# Substitutions in a nanobody designed against a WYL domain-containing protein

The target was a WYL domain-containing protein from Paenibacillus.

Target sequence: MRMAMGQIIEIVYLDKAGKITQRKIEVLAIRDGRIRATCLTAGAPRVFLLSNILAWHPVRGQKYA

Starting nanobody sequence, numbered sequentially like the target: EVQLVESGGGLVQPGGSLTLSCAASGFSVSIHFMAWYRQAPGKKRELVAGINIMDLPVYDDSVKGRFTISRDNAKNSVYLQMNSLRAEDTAVYYCARLSFSPSNPARLVWGQGTLVTVSS

The two are predicted to dock like this:
């Protein structure tokens, strides 16, 4: 399964402290080993390192107009 | 039926090298985050190295430059090359697979572990 701009996905992410975390994000851009995204839990933009994304899947039940 | 079987542990002198192997069955290593953790006596189990489905590795700072994780999809196996071993590397090493799906939260699935002892 491939990530694409505009997708809402749930990711498992390895943070700077070495902890495995889980969050929903909206992918805004994928470039240079980084994902610029909106963290839907926090409602704020964030950059994620691709190397630290351990797993992801599309969000089920996502409303689509 | 998911199994992770570690091998390659043993006794080695400081400065030595070992290669750990993790043979997987019941799933494909190519589509999961795979990792090595270690647990020393009296300590919690800690991430040593991992490799995601994009073949991008992560390492604990204490092992960077000395350890290399790799994946062989044809053999359905993951390896940890350990060089320049130190006494502080003594631990039981565990292979792990990350389980994550729309129906199930993230969880690590563990092998039985293989003991590495670094001692003069």
């Amino acid at each position: 399964m491939r990530m694409a701009m505009g997708q809402i996905i749930e990711i498992v992410y390895l943070d700077k402290a070495g902890k495995i975390t889980q969050r929903k994000i909206e992918v805004l851009a994928i470039r240079d080993g980084r994902i610029r995204a909106t963290c839907l839990t926090a409602g704020a933009p964030r950059v994620f390192l691709l190397s630290n994304i351990l797993a992801w899947h599309p969000v089920r039940g996502q409303k689509y107009a | 039926e998911v199994q992770l079987v570690e091998s390659g542990g043993g006794l080695v002198q400081p400065g030595g090298s070992l290669t750990l192997s993790c043979a997987a069955s019941g799933f494909s290593v190519s589509i999961h985050f795979m990792a090595w953790y270690r647990q020393a006596p009296g300590k919690k189990r800690e991430l040593v190295a991992g490799i995601n489905i994009m073949d991008l590795p992560v390492y604990d700072d204490s092992v960077k430059g000395r350890f290399t994780i790799s994946r062989d999809n044809a053999k359905n196996s993951v390896y940890l090359q350990m060089n320049s071993l130190r006494a502080e590397d003594t631990a039981v090493y565990y292979c792990a697979r990350l389980s994550f799906s729309p129906s199930n939260p993230a969880r690590l699935v563990w092998g039985q572990g293989t003991l590495v002892t670094v001692s003069s």

All structures and binding outcomes described here are computed predictions, with no affinity measurements behind them.

## CDR2 position 54 and the CDR3 periphery

The first candidate carried M54F in CDR2 and ranked higher than the starting design. Met54 had rested against target Leu50 and Trp56, whereas Phe54 lay against target Leu50 and Met3. The neighbouring binder residue Ile53 also lost its contact with Trp56. A rigid aromatic ring may have suited this hydrophobic patch better than a flexible methionine. The candidate became the reference, the best design so far, on which later candidates were built and against which they were judged.

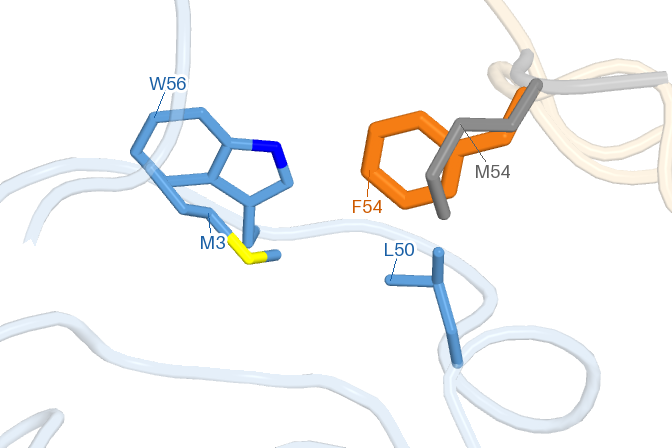
M54F beside target Met3, Leu50 and Trp56, with the old side chain in gray, the new one in orange and target residues in blue. The close-ups each come from a single predicted structure, whose polar contacts are dashed; the description keeps to bonds found in a majority of the models.

S101Y, in CDR3, left the ranking about the same. Serine and tyrosine both only grazed target His57, so the larger ring found no new surface to cover. A backbone hydrogen bond appeared between binder Asn104 and target Gln22 without evident benefit, and the reference was kept.

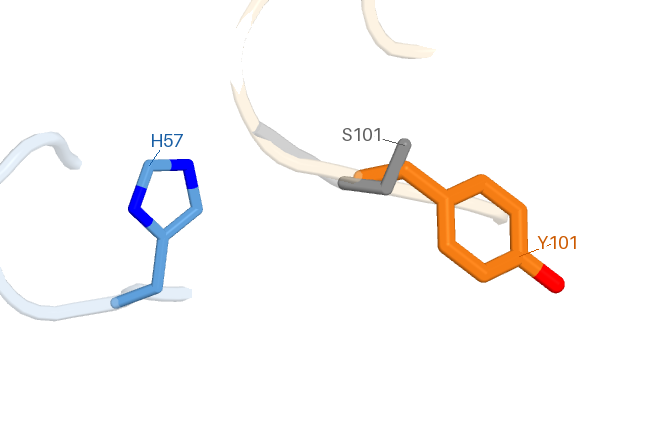
S101Y with target His57.

The predicted effect of R107H, further along CDR3, was neutral. Neither arginine nor histidine held a stable contact with the target, which probably explains why the change in size and charge mattered little. It was not carried forward.

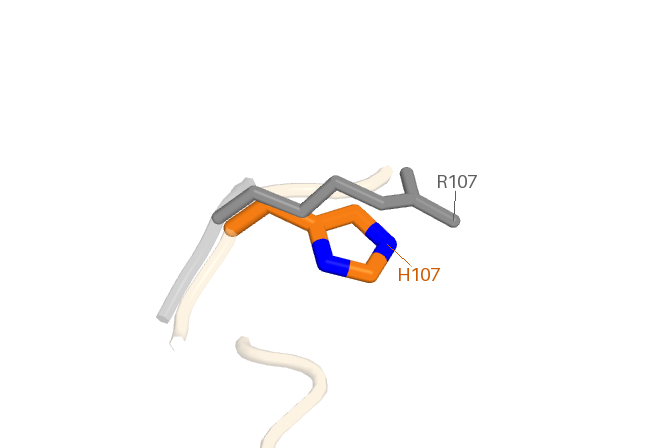
R107H, with no target residue near enough to be drawn.

## The surface around target Leu54 and Val12

F33I, in CDR1, was predicted to impair binding severely. Phe33 had lain against target Leu54, and with isoleucine the nanobody could no longer be placed reliably on the target. Hydrophobicity alone seemed insufficient: a shorter, branched side chain may not replace the broad face of a ring. Phe33 was retained.

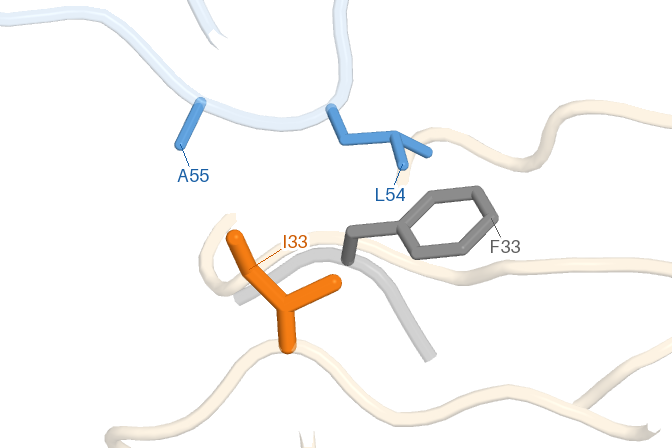
F33I with target Leu54 and Ala55.

A candidate combining N52L in CDR2 with L98T and S101R in CDR3 was far inferior by the score and was discarded. In the reference, binder Asn52 hydrogen-bonded to the backbone of target Leu50, Ser51 and Ile53, Leu98 covered target Val12 and Leu54, and Ser101 skimmed target His57. The candidate had no dependable binding arrangement. Leucine cannot supply an amide's hydrogen bonds, and threonine offers less nonpolar surface than leucine, but the loss could not be assigned to one substitution.

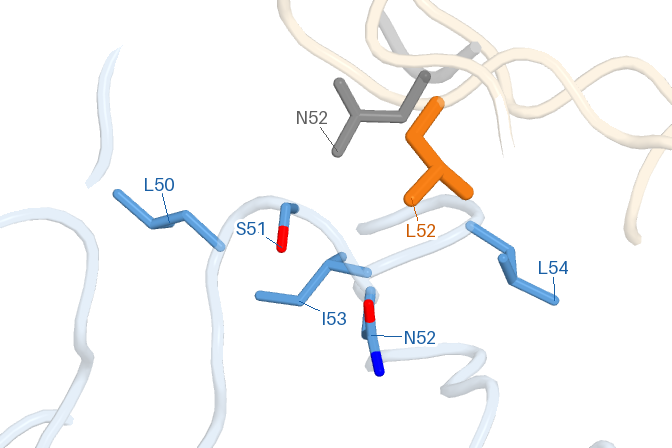
Binder N52L with target Leu50, Ser51, Asn52, Ile53 and Leu54.

L56F in CDR2, together with F100I and L108N in CDR3, ranked far lower than the reference. Leu56 had contacted target Leu50 and Ser51, and Leu108 had met target Ile20. Phe100 had spread across target Glu10, Val12, Gln22, Ala55, Trp56 and His57, all in strands. The modelled complex became uncertain, leaving no new contacts to interpret. Losing the ring at position 100 was one plausible cause, though either accompanying substitution could have contributed. None was adopted.

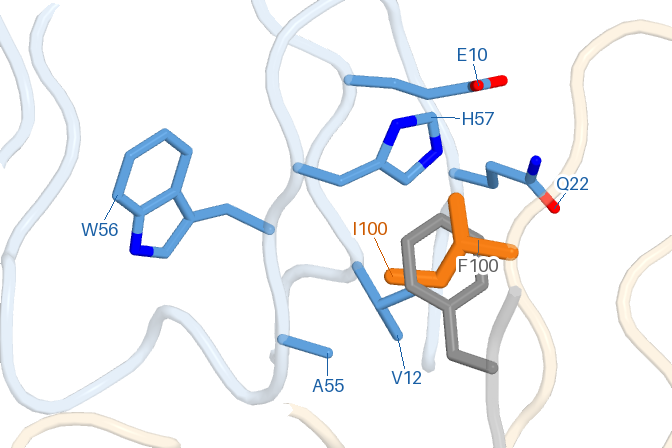
F100I with target Glu10, Val12, Gln22, Ala55, Trp56 and His57.

## The patch at target Met3 and Leu50

F54Y ranked about level with the reference. Tyr54 stayed against target Leu50 and, in place of the Met3 contact, formed hydrogen bonds to target Trp56 and the backbone of Met1. Binder Val58 gained contact with target Asn52, and Phe100 with target Ile11. However, binder Asn52 lost its bond to the target Ser51 backbone, and Ala106 lost both its contact with target Val12 and its backbone bond to Gln22. These gains and losses apparently offset each other, and Phe54 stayed.

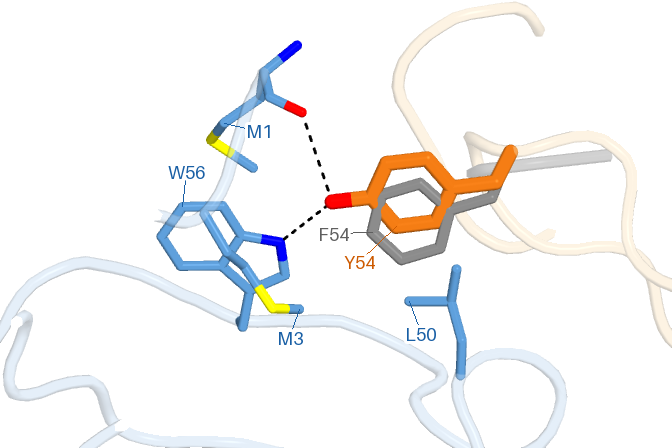
F54Y with target Met1, Met3, Leu50 and Trp56.

At the same position, F54E was expected to hurt binding greatly. Glutamate made no lasting contact where phenylalanine had met target Met3 and Leu50, and binder Asn52 lost its bonds to the backbone of target Ser51 and Ile53. A charged group is costly to bury against nonpolar side chains, and the mismatch may have unsettled the adjoining part of CDR2. The substitution was rejected.

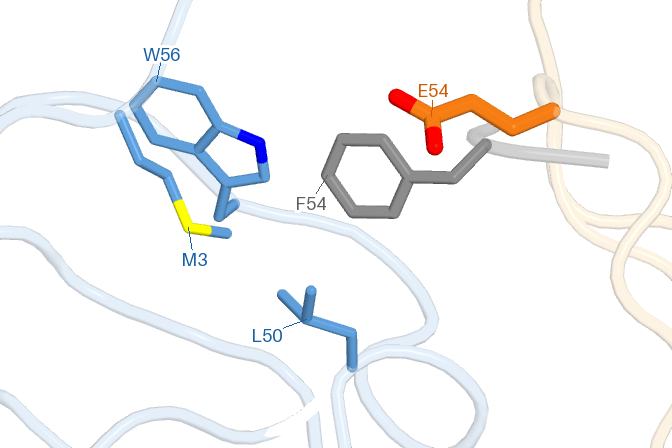
F54E with target Met3, Leu50 and Trp56.

## The CDR3 flank and the CDR2 hydrogen bonds

L108I, in CDR3, had a strongly negative predicted effect. Leu108 had leaned on target Ile20, while Ile108 kept no consistent contact with the target. The two residues are isomers, but isoleucine branches nearer the backbone, which may have put Ile20 out of reach. That lost contact only partly explained so large a drop. Leucine was retained.

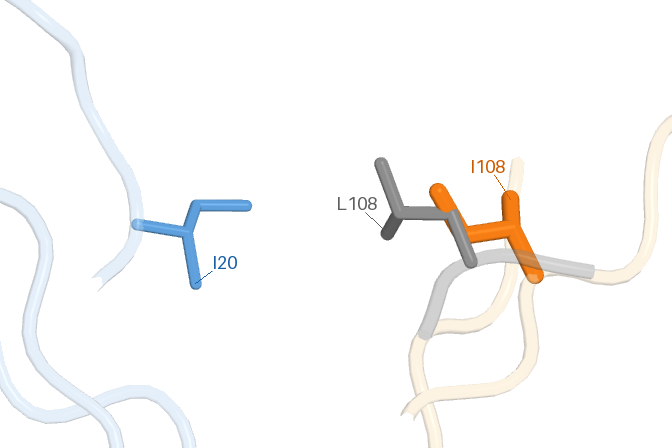
L108I with target Ile20.

The CDR3 substitution N104S was expected neither to help nor to hurt. Neither residue engaged the target steadily in this comparison, consistent with a position that tolerates an exchange of small polar side chains. The reference was unchanged.

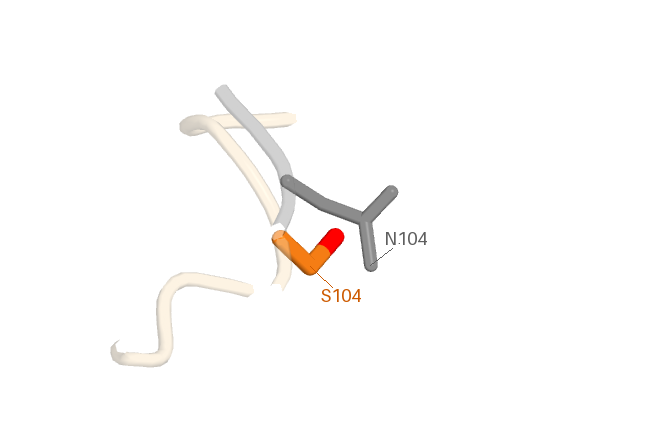
N104S, with no target residue within drawing distance.

With N52D in CDR2, the candidate ranked far lower and was set aside. Binder Asn52 had bonded to the backbone of target Leu50, Ser51 and Ile53, whereas the aspartate variant gave no trustworthy complex. Aspartate has nearly the same shape, but its charged side chain cannot donate hydrogen bonds and would be poorly matched to backbone carbonyls. This suggested that the amide itself was needed, in agreement with the earlier candidate containing N52L.

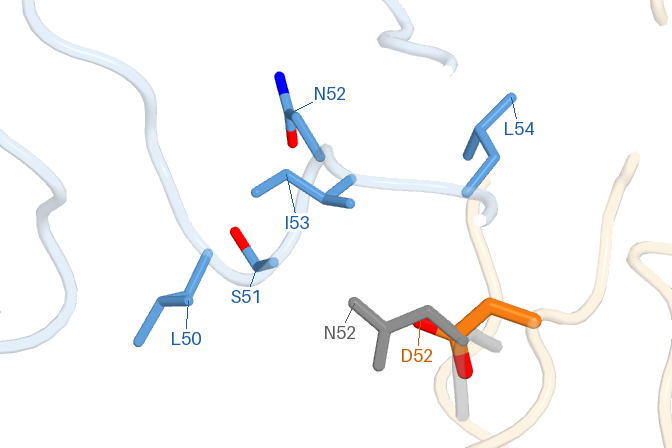
Binder N52D with target Leu50, Ser51, Asn52, Ile53 and Leu54.

## CDR3 against the target strands

F100W was predicted to improve binding. Trp100 touched the same target residues as Phe100, namely Glu10, Val12, Gln22, Ala55, Trp56 and His57, and binder Asn52 gained a packing contact with target Ser51. Since the partners at position 100 were unchanged, the larger indole ring may simply have covered this stretch of strands more fully. This candidate, carrying M54F and F100W, became the reference.

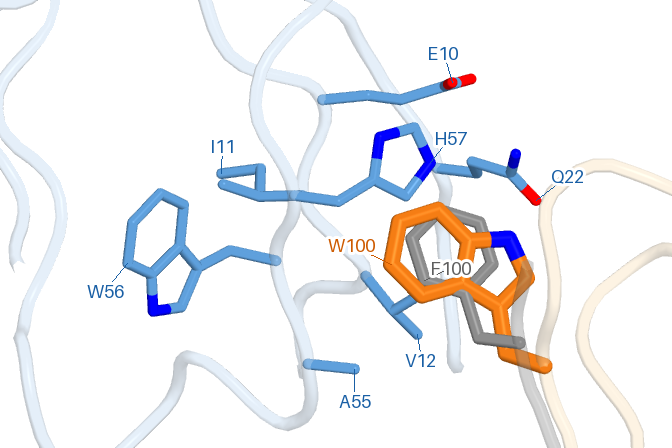
F100W with target Glu10, Ile11, Val12, Gln22, Ala55, Trp56 and His57.

A106V, also in CDR3, was comparable to the new reference by the score. Valine preserved alanine's contact with target Val12, while packing was lost between binder Asn52 and target Ser51, and between Leu108 and target Ile20. The Ile20 contact could thus disappear without a clear penalty, a reason for caution in explaining L108I by that contact alone. Ala106 was kept.

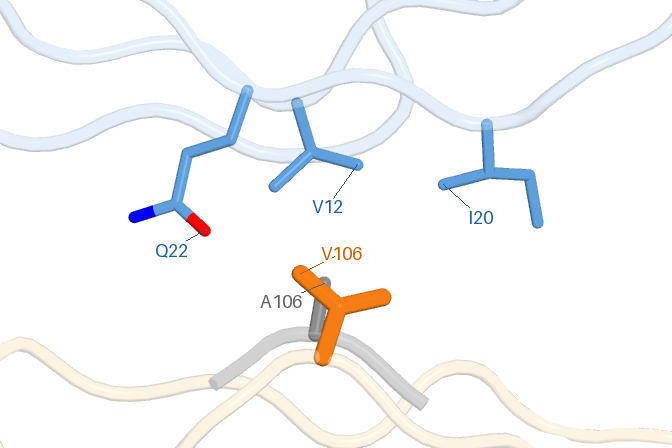
A106V with target Val12, Ile20 and Gln22.

The combination of F33Y in CDR1 with W100V and A106I in CDR3 was predicted to impair binding sharply. Phe33 had met target Leu54, Trp100 had spanned the strands, and Ala106 had touched target Val12, but the candidate's position on the target was too uncertain to describe. Valine would leave much of the tryptophan's site uncovered, although its effect could not be separated from the added hydroxyl at position 33 or the extra bulk at 106. The reference stood.

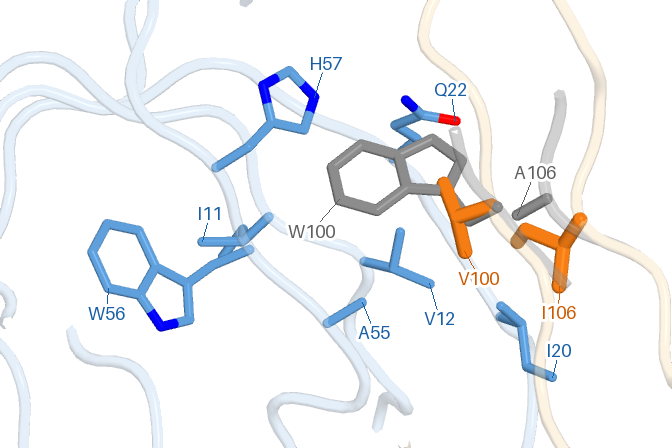
W100V and A106I with target Ile11, Val12, Ile20, Gln22, Ala55, Trp56 and His57.

P105G made no appreciable difference to the ranking. Proline and glycine each made only glancing contact with target Gln22, suggesting that the rigidity of proline was not essential at this point in CDR3. The substitution was not taken up.

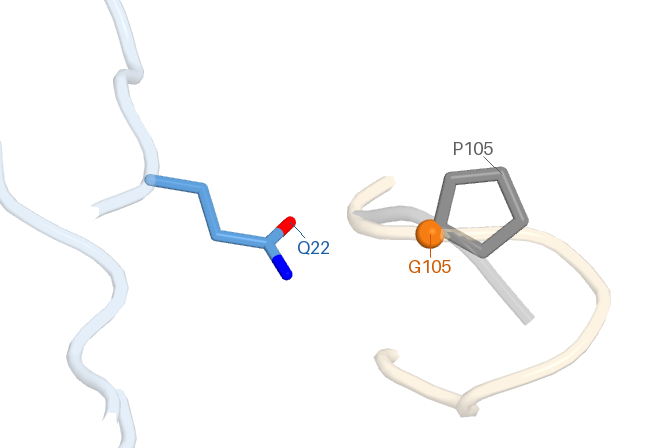
P105G with target Gln22.

## Loop residues facing target Leu50, Leu54 and Glu10

F54P, in CDR2, was far inferior to the reference by the score. Proline kept neither of phenylalanine's contacts with target Met3 and Leu50. Binder Asn52 gained contact with target Leu54 but lost its bond to the Leu50 backbone and its packing with Ser51, and binder Leu56 also parted from Leu50. Proline's short reach and constrained backbone probably both uncovered the patch and reshaped the loop. Phe54 was retained.

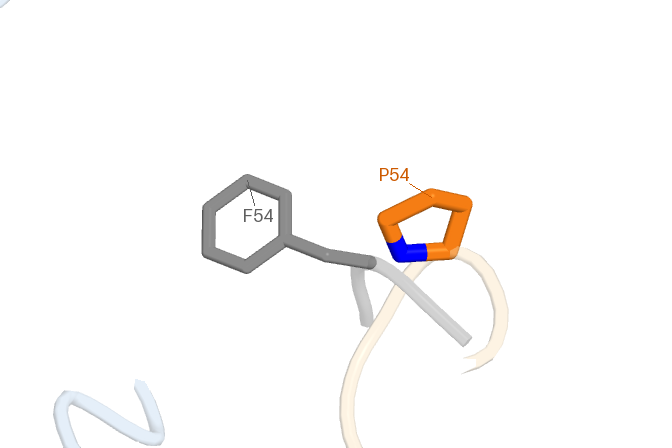
F54P with the old binder laid onto the new pose and no target residue close enough to be drawn.

A candidate with F33W in CDR1 and S99A and S103G in CDR3 ranked higher and became the reference. Trp33 lay against target Leu54 as Phe33 had, and position 99 had no stable target contact before or after. Gly103 formed a backbone hydrogen bond to target Glu10 that Ser103 had lacked, and binder Asn104 gained one to target Gln22. Packing was lost between binder Asn52 and target Ser51, and between Trp100 and target Gln22. A broader ring at 33 or a more pliable CDR3 could explain the gain, but none of these substitutions was tested alone.

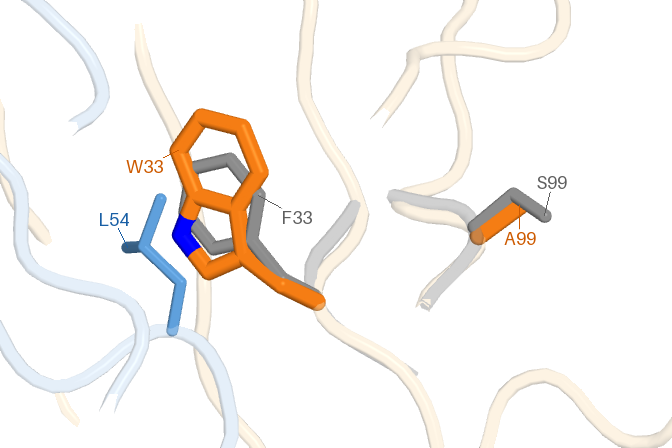
F33W and S99A with target Leu54.

## The complete interface

The best design overall carried F33W, M54F, S99A, F100W and S103G. It ranked far higher than the starting design, and its interface was predicted with confidence.

Final nanobody sequence: EVQLVESGGGLVQPGGSLTLSCAASGFSVSIHWMAWYRQAPGKKRELVAGINIFDLPVYDDSVKGRFTISRDNAKNSVYLQMNSLRAEDTAVYYCARLAWSPGNPARLVWGQGTLVTVSS

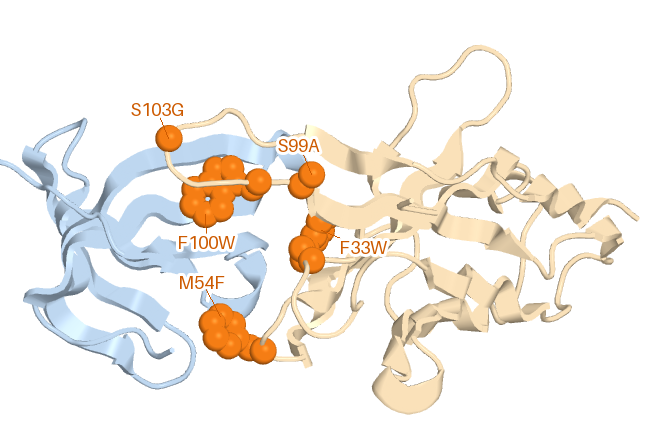
The final complex, with the target in pale blue, the binder in pale orange and side chains that differ from the start as orange spheres.

The predictions favored aromatic side chains at binder positions 33, 54 and 100. Tryptophan outranked phenylalanine at 100, over the target strands bearing Val12 and Ala55 to His57. At 54, beside target Leu50, phenylalanine outranked methionine and tyrosine did about as well as phenylalanine. At 33, phenylalanine or tryptophan covered target Leu54. The main polar requirement appeared to be asparagine at binder position 52, bonding to the target backbone at Leu50, Ser51 and Ile53.

Aliphatic binder residues surrounded these sites: Leu47 and Val58 at target Leu14, Leu56 at Leu50, Leu98 and Ala106 at Val12, and Leu108 at Ile20. The CDR3 backbone added hydrogen bonds to target Glu10 and Gln22, while the single substitutions at 101 and 104 to 107 changed little.

The predictions disfavored isoleucine at 33 or 108, aspartate at 52, and glutamate or proline at 54. Smaller branched residues at 100 also looked unfavorable, although they were tried only in combinations. Overall, they favored a binder that lays broad rings over the target's hydrophobic surface while preserving the CDR2 amide and its bonds to the target backbone.